The target was a Flavobacterium protein containing an antitoxin Xre/MbcA/ParS-like toxin-binding domain, and the sequence used may represent only one domain of it. Its binding site was formed by several helical segments and neighboring loops. The binder was a nanobody of 113 residues, numbered sequentially rather than by an antibody convention. All structures were computed, and all outcomes were predicted from them rather than measured.

Target sequence: MEERLEDSGLEVHEPAAVYNYMQTRLPDFNFMERLYNLVSLTEDTLAYWLSITPKTIRTYRKNRDLKLKANTKEQIVMLLLLYKHGEELFGDVKTFESWLAAPNISLGGVAPQQFLNTVNGIRLIDNKLTALAFGENA

Starting nanobody: QVQLQESGGGLVQPGGSLRLSCAASGTLSSVYATGWYRQAPGKERELVASIFIFDIINYAESVEGRFTISRDNVKNTLYLQMNSLKPEDTAMYYCRDEYSGSWGQGTQVTVSS

The predicted pose of the binder on its target:
Amino acid sequence: MEERLEDSGLEVHEPAAVYNYMQTRLPDFNFMERLYNLVSLTEDTLAYWLSITPKTIRTYRKNRDLKLKANTKEQIVMLLLLYKHGEELFGDVKTFESWLAAPNISLGGVAPQQFLNTVNGIRLIDNKLTALAFGENA
Amino acid sequence: QVQLQESGGGLVQPGGSLRLSCAASGTLSSVYATGWYRQAPGKERELVASIFIFDIINYAESVEGRFTISRDNVKNTLYLQMNSLKPEDTAMYYCRDEYSGSWGQGTQVTVSS
Repeated sequence: MEERLEDSGLEVHEPAAVYNYMQTRLPDFNFMERLYNLVSLTEDTLAYWLSITPKTIRTYRKNRDLKLKANTKEQIVMLLLLYKHGEELFGDVKTFESWLAAPNISLGGVAPQQFLNTVNGIRLIDNKLTALAFGENA
Repeated sequence: QVQLQESGGGLVQPGGSLRLSCAASGTLSSVYATGWYRQAPGKERELVASIFIFDIINYAESVEGRFTISRDNVKNTLYLQMNSLKPEDTAMYYCRDEYSGSWGQGTQVTVSS
């Protein structure tokens, strides 16, 4: 009997749901601007996560008619979902970000924030959040 | 699974106001990324307003400044406050959970003298 892949409960693991959020009529600028104001880590960190330069971030923030490449928008949507999960678990964004920045033994001593530059890295870190919620190290 | 129930529609005079509600049962995700849509007779269903996590909001140009989307995560309820209503706002209004793609059954809004 084949075992089905388990959905850990949040939309980060649902490609169809992430795609549906990308297809909402919300302007790309609104996604970028909210993420920028939500993330209190450095601008260099956010640039690393999005695989763009800090100058590009600043350009995006001045363009209300912004059109993001699909992969960049997907990354932004997934980071917002991860942050929502972290906010719910830790009670606030700053506490979640303290966890993101701290070296993590289950990640070989690497801080979770280092993994957030890829879709698979975001999913890995979201799995760690789910494990914390249930008291597991999965 | 999410189930959606709209209410608050009715007949109203031009310039009037209505408040639509959409009660969600099931997972909390139904109120994190949700929207109001409308369909007038003979037209395609169109987005009116949407709300996403962290209060990312957008409005159709035709309703901006007159309609306000909001939600109450404790009650799992999405709201649409409609002010300064016009005859062209006449339509069946639906809420949608953008996570599952589920639709409510709709509530009729009719703006007529």

Initially, the nanobody's CDR2 loop supplied most of the interface. Its F52, I53, F54 and I56 lay against a largely hydrophobic surface that included target Y21, L26, F31, L38, L80 and L81. Each candidate was made from the running best and compared with it.

The first candidate combined S30N in CDR1 with Y99R in CDR3, and it came out ahead in the prediction. Binder Y99 had rested against target A17 and Y21. Arginine preserved those contacts, formed salt bridges with target E11 and E14, and made a backbone hydrogen bond with target N20. Binder N30 only grazed target E6 and S8, where serine had made no lasting contact. Pairing a positive charge with nearby glutamates plausibly helped, although neither mutation was tested alone. Both were carried forward.

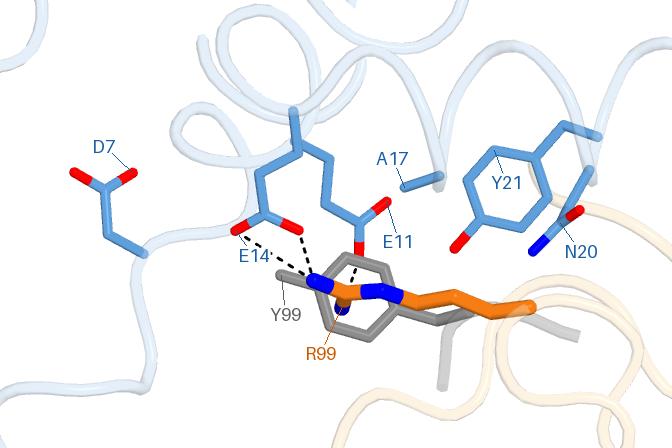
Y99R is shown near target E11, E14, A17, N20 and Y21, with the old side chain gray, the new one orange and target residues blue. Throughout, dashed lines are the polar contacts of just the one model drawn; the text follows the consensus of the predictions, so the two can differ.

G26V in CDR1, together with F52L in CDR2, was predicted to weaken binding. Binder position 26 made no persistent contact with either side chain. At position 52, phenylalanine had reached target Y21, L26 and F31, whereas the smaller leucine missed L26. The nanobody also moved, gaining a hydrogen bond from its N30 to target E88 while its A33 and L47 left target Y21 and R25. Reduced hydrophobic coverage may have contributed, and the pair was discarded.

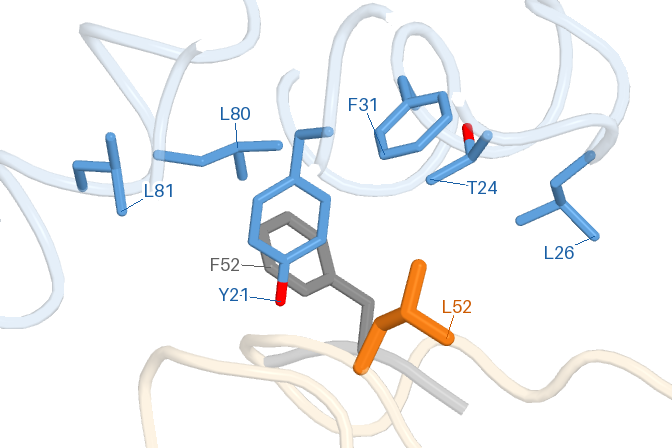
F52L is shown with target Y21, L26 and F31.

With I56L alone, in CDR2, predicted affinity decreased. Isoleucine had contacted target L26, N30, F31, R34 and L80, and leucine lost L26 and L80 as the nanobody repositioned. The two side chains are equal in size but branch at different atoms, so shape probably mattered in this setting. Isoleucine was retained.

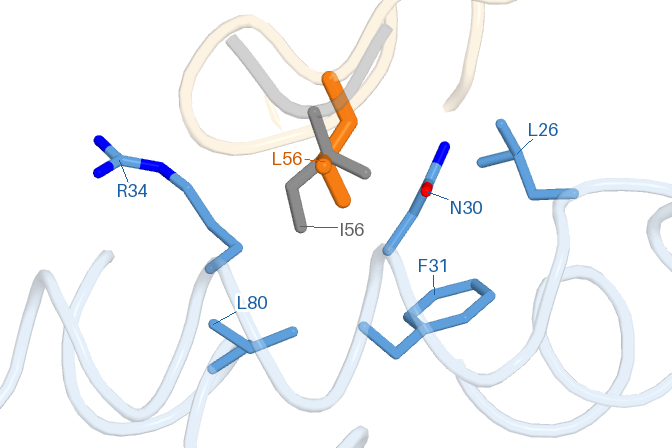
I56L is shown among target L26, N30, F31, R34 and L80.

The CDR1 mutations T27P, L28M and S29G left predicted affinity about the same. Binder S29 lost its hydrogen bond to target E6, and a glancing contact with E6 passed from binder L28 to the new P27. This stretch appeared to be peripheral, and the running best was unchanged.

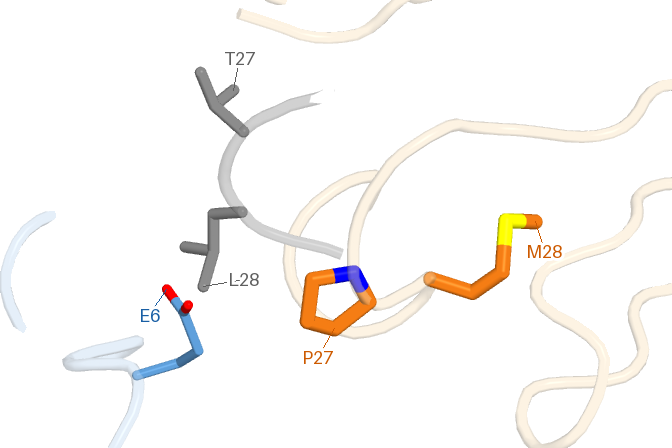
L28M and T27P are shown near target E6, with the old binder superimposed on the new pose.

Pairing L28F with F52L put the next candidate far behind in the prediction. Binder F28 lacked even the light contact that leucine had made with target E6. Binder L52 again missed target L26, and the nanobody again moved off target R25. The contacts did not explain why this loss exceeded the earlier one involving F52L. Neither mutation was kept.

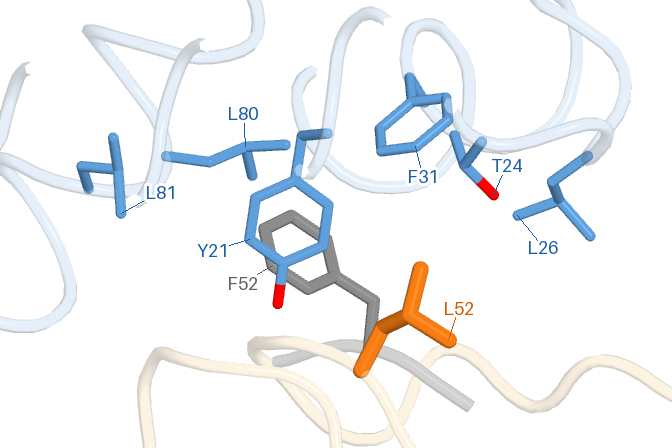
F52L is shown beside target Y21, L26, F31 and L80.

S50N and I56T, both in CDR2, were predicted to weaken binding greatly. Binder S50 had touched target L26, and binder I56 had covered L26, F31 and their neighbors. The rejected candidate could not be placed reliably, so its contacts were unknown. Threonine branches like isoleucine but is smaller and polar, which may have suited that surface poorly.

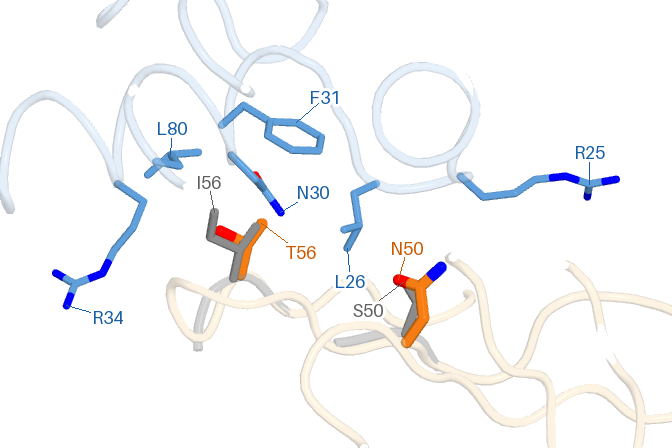
I56T and S50N are shown near target L26, F31 and R34, with the variant overlaid on the earlier design's pose.

Predicted affinity also fell sharply with the CDR2 mutations I56H and N58F, which were dropped. Binder N58 had lain against target P27, next to the surface covered by binder I56. No dependable binding arrangement emerged. A polar ring at position 56 or added bulk at position 58 could have been responsible.

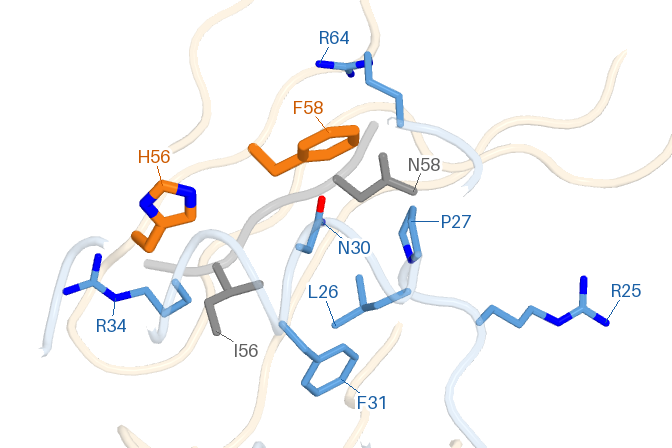
I56H and N58F are shown with target L26, P27, F31 and R34.

The candidate carrying Y32H in CDR1 and R99N came out behind in the prediction. Binder Y32 had spanned target S8, E11, Y21 and L81, whereas histidine merely brushed Y21. Asparagine at position 99 kept contact with target N20 and Y21 but could not form the salt bridges to E11 and E14. Either the smaller ring or the lost charge could account for the decline, and both mutations were set aside.

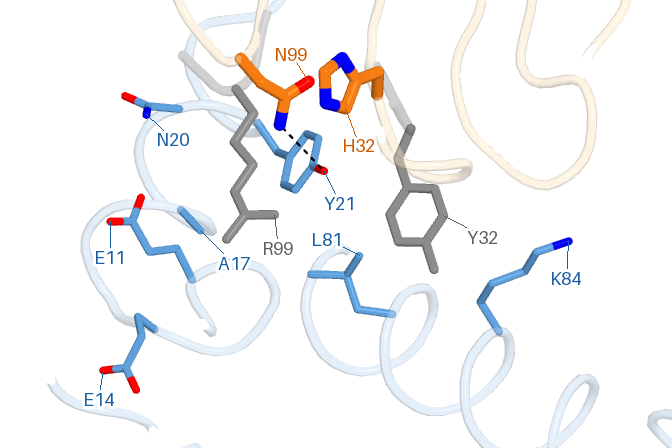
R99N and Y32H are shown with target E11, E14, N20, Y21 and L81.

Combining I53F and N58K in CDR2 with R99N produced a large decrease in predicted affinity. Binder I53 had fitted against target L80, L81 and K84, while binder N58 met target P27 and binder R99 supplied salt bridges. The new complex was too uncertain to interpret. Crowding at position 53 and loss of the arginine were both possible causes, and the candidate was rejected.

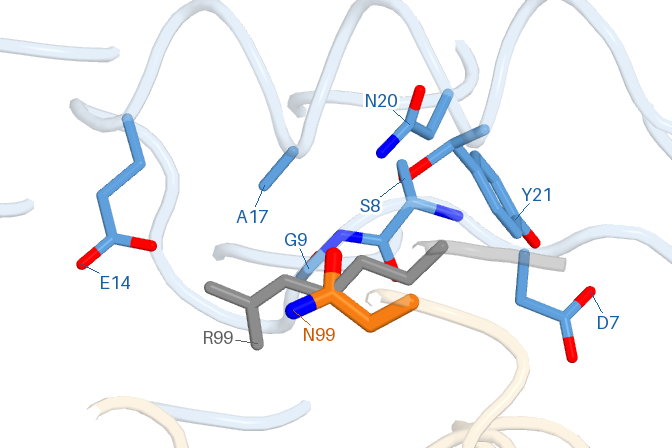
R99N is shown near target D7, E14, N20 and Y21.

A33K in CDR1 and F54W in CDR2 together fell far behind in the prediction and were not adopted. Binder A33 had sat against target Y21. Binder F54 had nestled among target R34, L38, L80, Y83 and K84, with a backbone hydrogen bond to R34. No trustworthy pose was obtained, but both replacements were larger and may have overfilled close-fitting spaces.

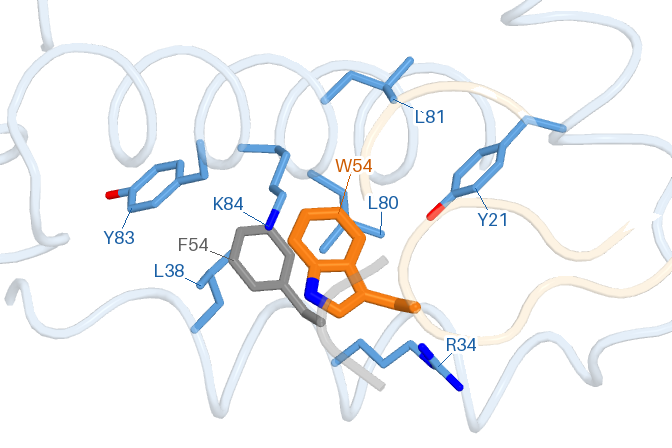
F54W is shown among target R34, L38, L80, Y83 and K84.

On its own, Y32E was predicted to weaken binding severely. Glutamate gave up the tyrosine's contacts with target S8, E11, Y21 and L81 and only skimmed V12, A16 and N20 as the nanobody moved. Replacing a broad aromatic surface with a negative charge, close to the acidic target E11, was probably unfavorable on both grounds. Tyrosine stayed in place.

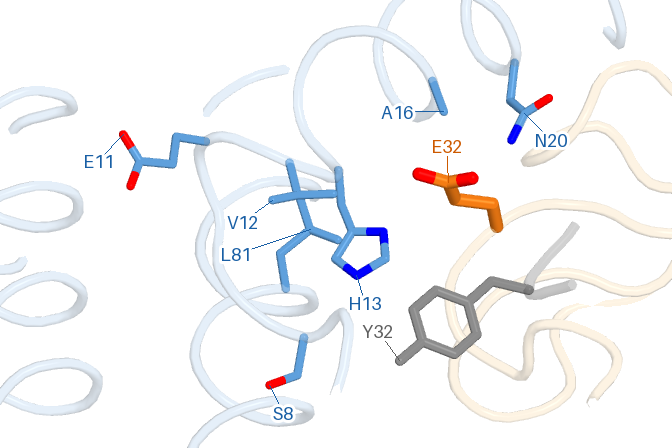
Y32E is shown with target S8, E11, V12, A16, N20 and L81.

The CDR3 pair E98N and R99H lowered predicted affinity steeply and was discarded. Binder E98 had rested on target T24, and binder R99 had paired with target E11 and E14. The variant's position was unresolved. Histidine is shorter than arginine and mostly uncharged at neutral pH, so it would probably replace those salt bridges poorly.

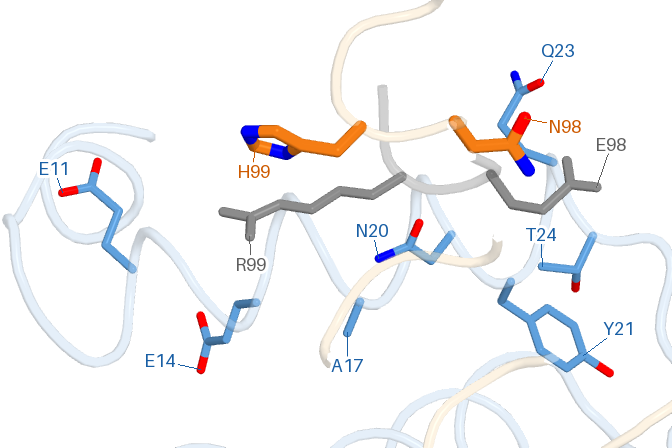
R99H and E98N are shown near target E11, E14, Y21 and T24.

With V31Y and Y32W in CDR1 and F52M in CDR2, predicted affinity increased. Binder V31 had made no persistent contact, but tyrosine reached target D7, S8, L81, K84, H85 and E88. It formed hydrogen bonds with E88 and the backbone of H85, and a backbone hydrogen bond with target Y21. Binder W32 left the former tyrosine site for target A16, A17 and N20, while binder M52 kept target Y21 and L26 but lost F31.

The nanobody settled into a different pose, in which its A33 and I53 made backbone hydrogen bonds with target Y21 and its R99 paired with target D7. Tyrosine's combination of ring surface and hydroxyl offered an attractive explanation, but the individual contributions were not separated. All three mutations entered the running best.

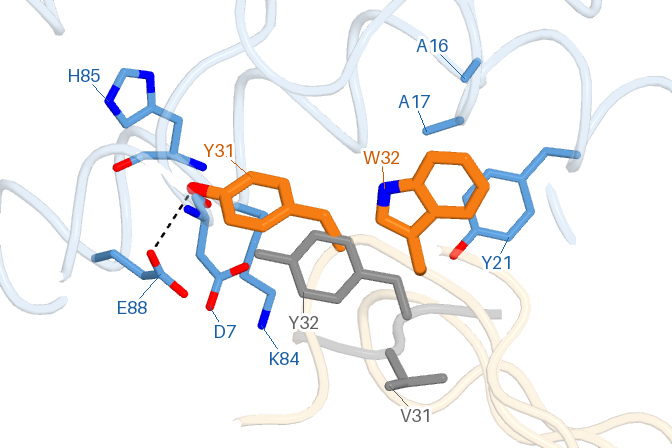
Y32W and V31Y are shown with target A16, A17, Y21, K84, H85 and E88.

M52Q, I53Y and R99H came out far behind in the prediction. Binder M52 and I53 had together covered target Y21, L26, L80, L81 and K84, and binder R99 had bridged to target D7. No credible pose was found. Added polarity at position 52, bulk at position 53 and lost charge at position 99 could each have contributed. None was retained.

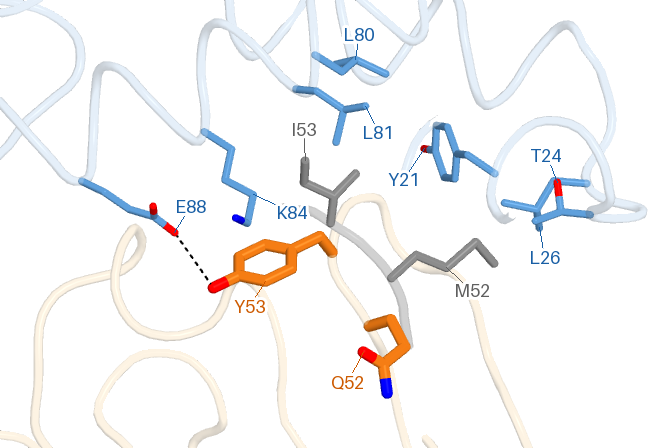
I53Y and M52Q are shown near target Y21, L26, L80, L81 and K84.

I56L, introduced into the current running best, was predicted to strengthen binding. In this pose, isoleucine had reached only target F31 and R34. Leucine added target L26 and N30, although binder A33 lost its backbone hydrogen bond with target Y21. The reversal of the earlier result suggested that the preferred branching depended on how the surrounding residues positioned CDR2. The mutation was carried forward.

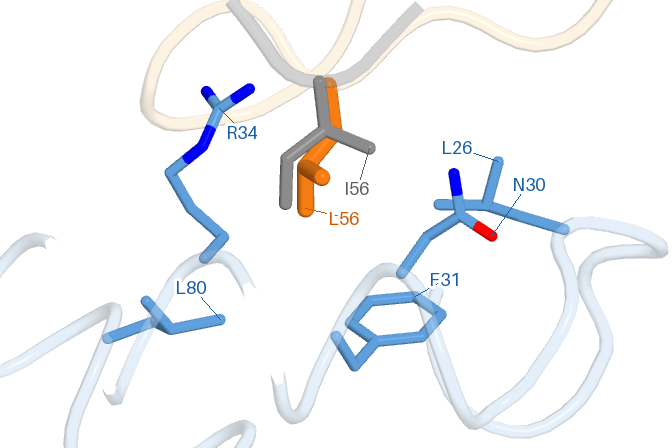
I56L is shown with target L26, N30, F31 and R34.

S29T and Y31F in CDR1, with D55P in CDR2, caused a large drop in predicted affinity and were rejected. Binder S29 had made no stable contact, and binder D55 had only brushed target R34. The variant could not be positioned with confidence. Phenylalanine lacks the hydroxyl that binder Y31 offered to target H85 and E88, but proline could also have distorted the backbone beside binder F54.

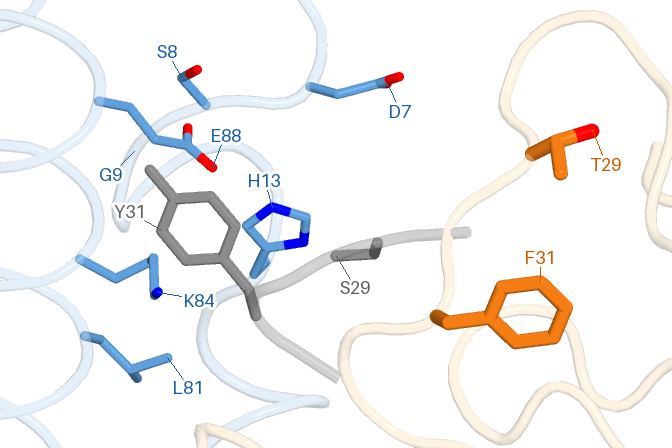
Y31F and S29T are shown near target S8, L81, K84 and E88, with the variant superimposed on the earlier design's pose.

The best design overall carried S30N, V31Y, Y32W, F52M, I56L and Y99R. It came out far ahead of the starting nanobody in the prediction, and its interface was modeled with confidence.

Final nanobody: QVQLQESGGGLVQPGGSLRLSCAASGTLSNYWATGWYRQAPGKERELVASIMIFDLINYAESVEGRFTISRDNVKNTLYLQMNSLKPEDTAMYYCRDERSGSWGQGTQVTVSS

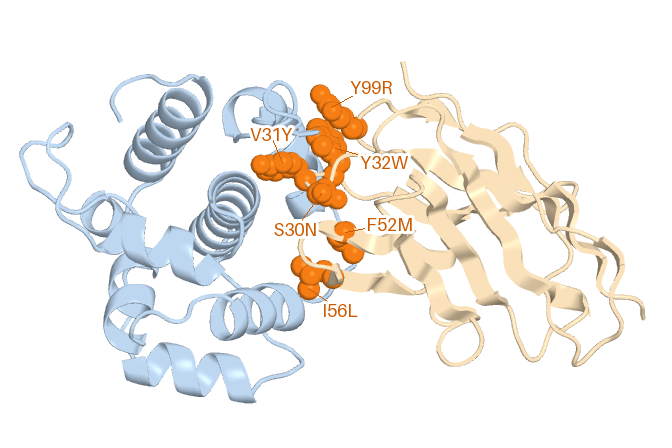
The final complex is shown with the target pale blue, the binder pale orange and the side chains that differ from the start as orange spheres.

Taken together, the predictions favored a hydrophobic CDR2 fitted closely to the target. Binder M52 covered target Y21 and L26, binder I53 and F54 occupied the surface around target L38 and L80 to K84, and binder L56 lay against target L26 and F31. In CDR1, they favored a tyrosine at position 31 able to hydrogen-bond with target H85 and E88, supported by binder N30, and a large aromatic residue at position 32. In CDR3, they favored arginine at position 99, within reach of an acidic target residue.

The clearest feature to avoid was a negative charge at binder position 32. Polar replacements at 52 or 56, larger rings at 53 or 54, and loss of the positive charge at 99 were also disfavored, though only in combination with other mutations. At position 56, the predictions favored an aliphatic side chain, with the choice between isoleucine and leucine depending on the rest of the interface.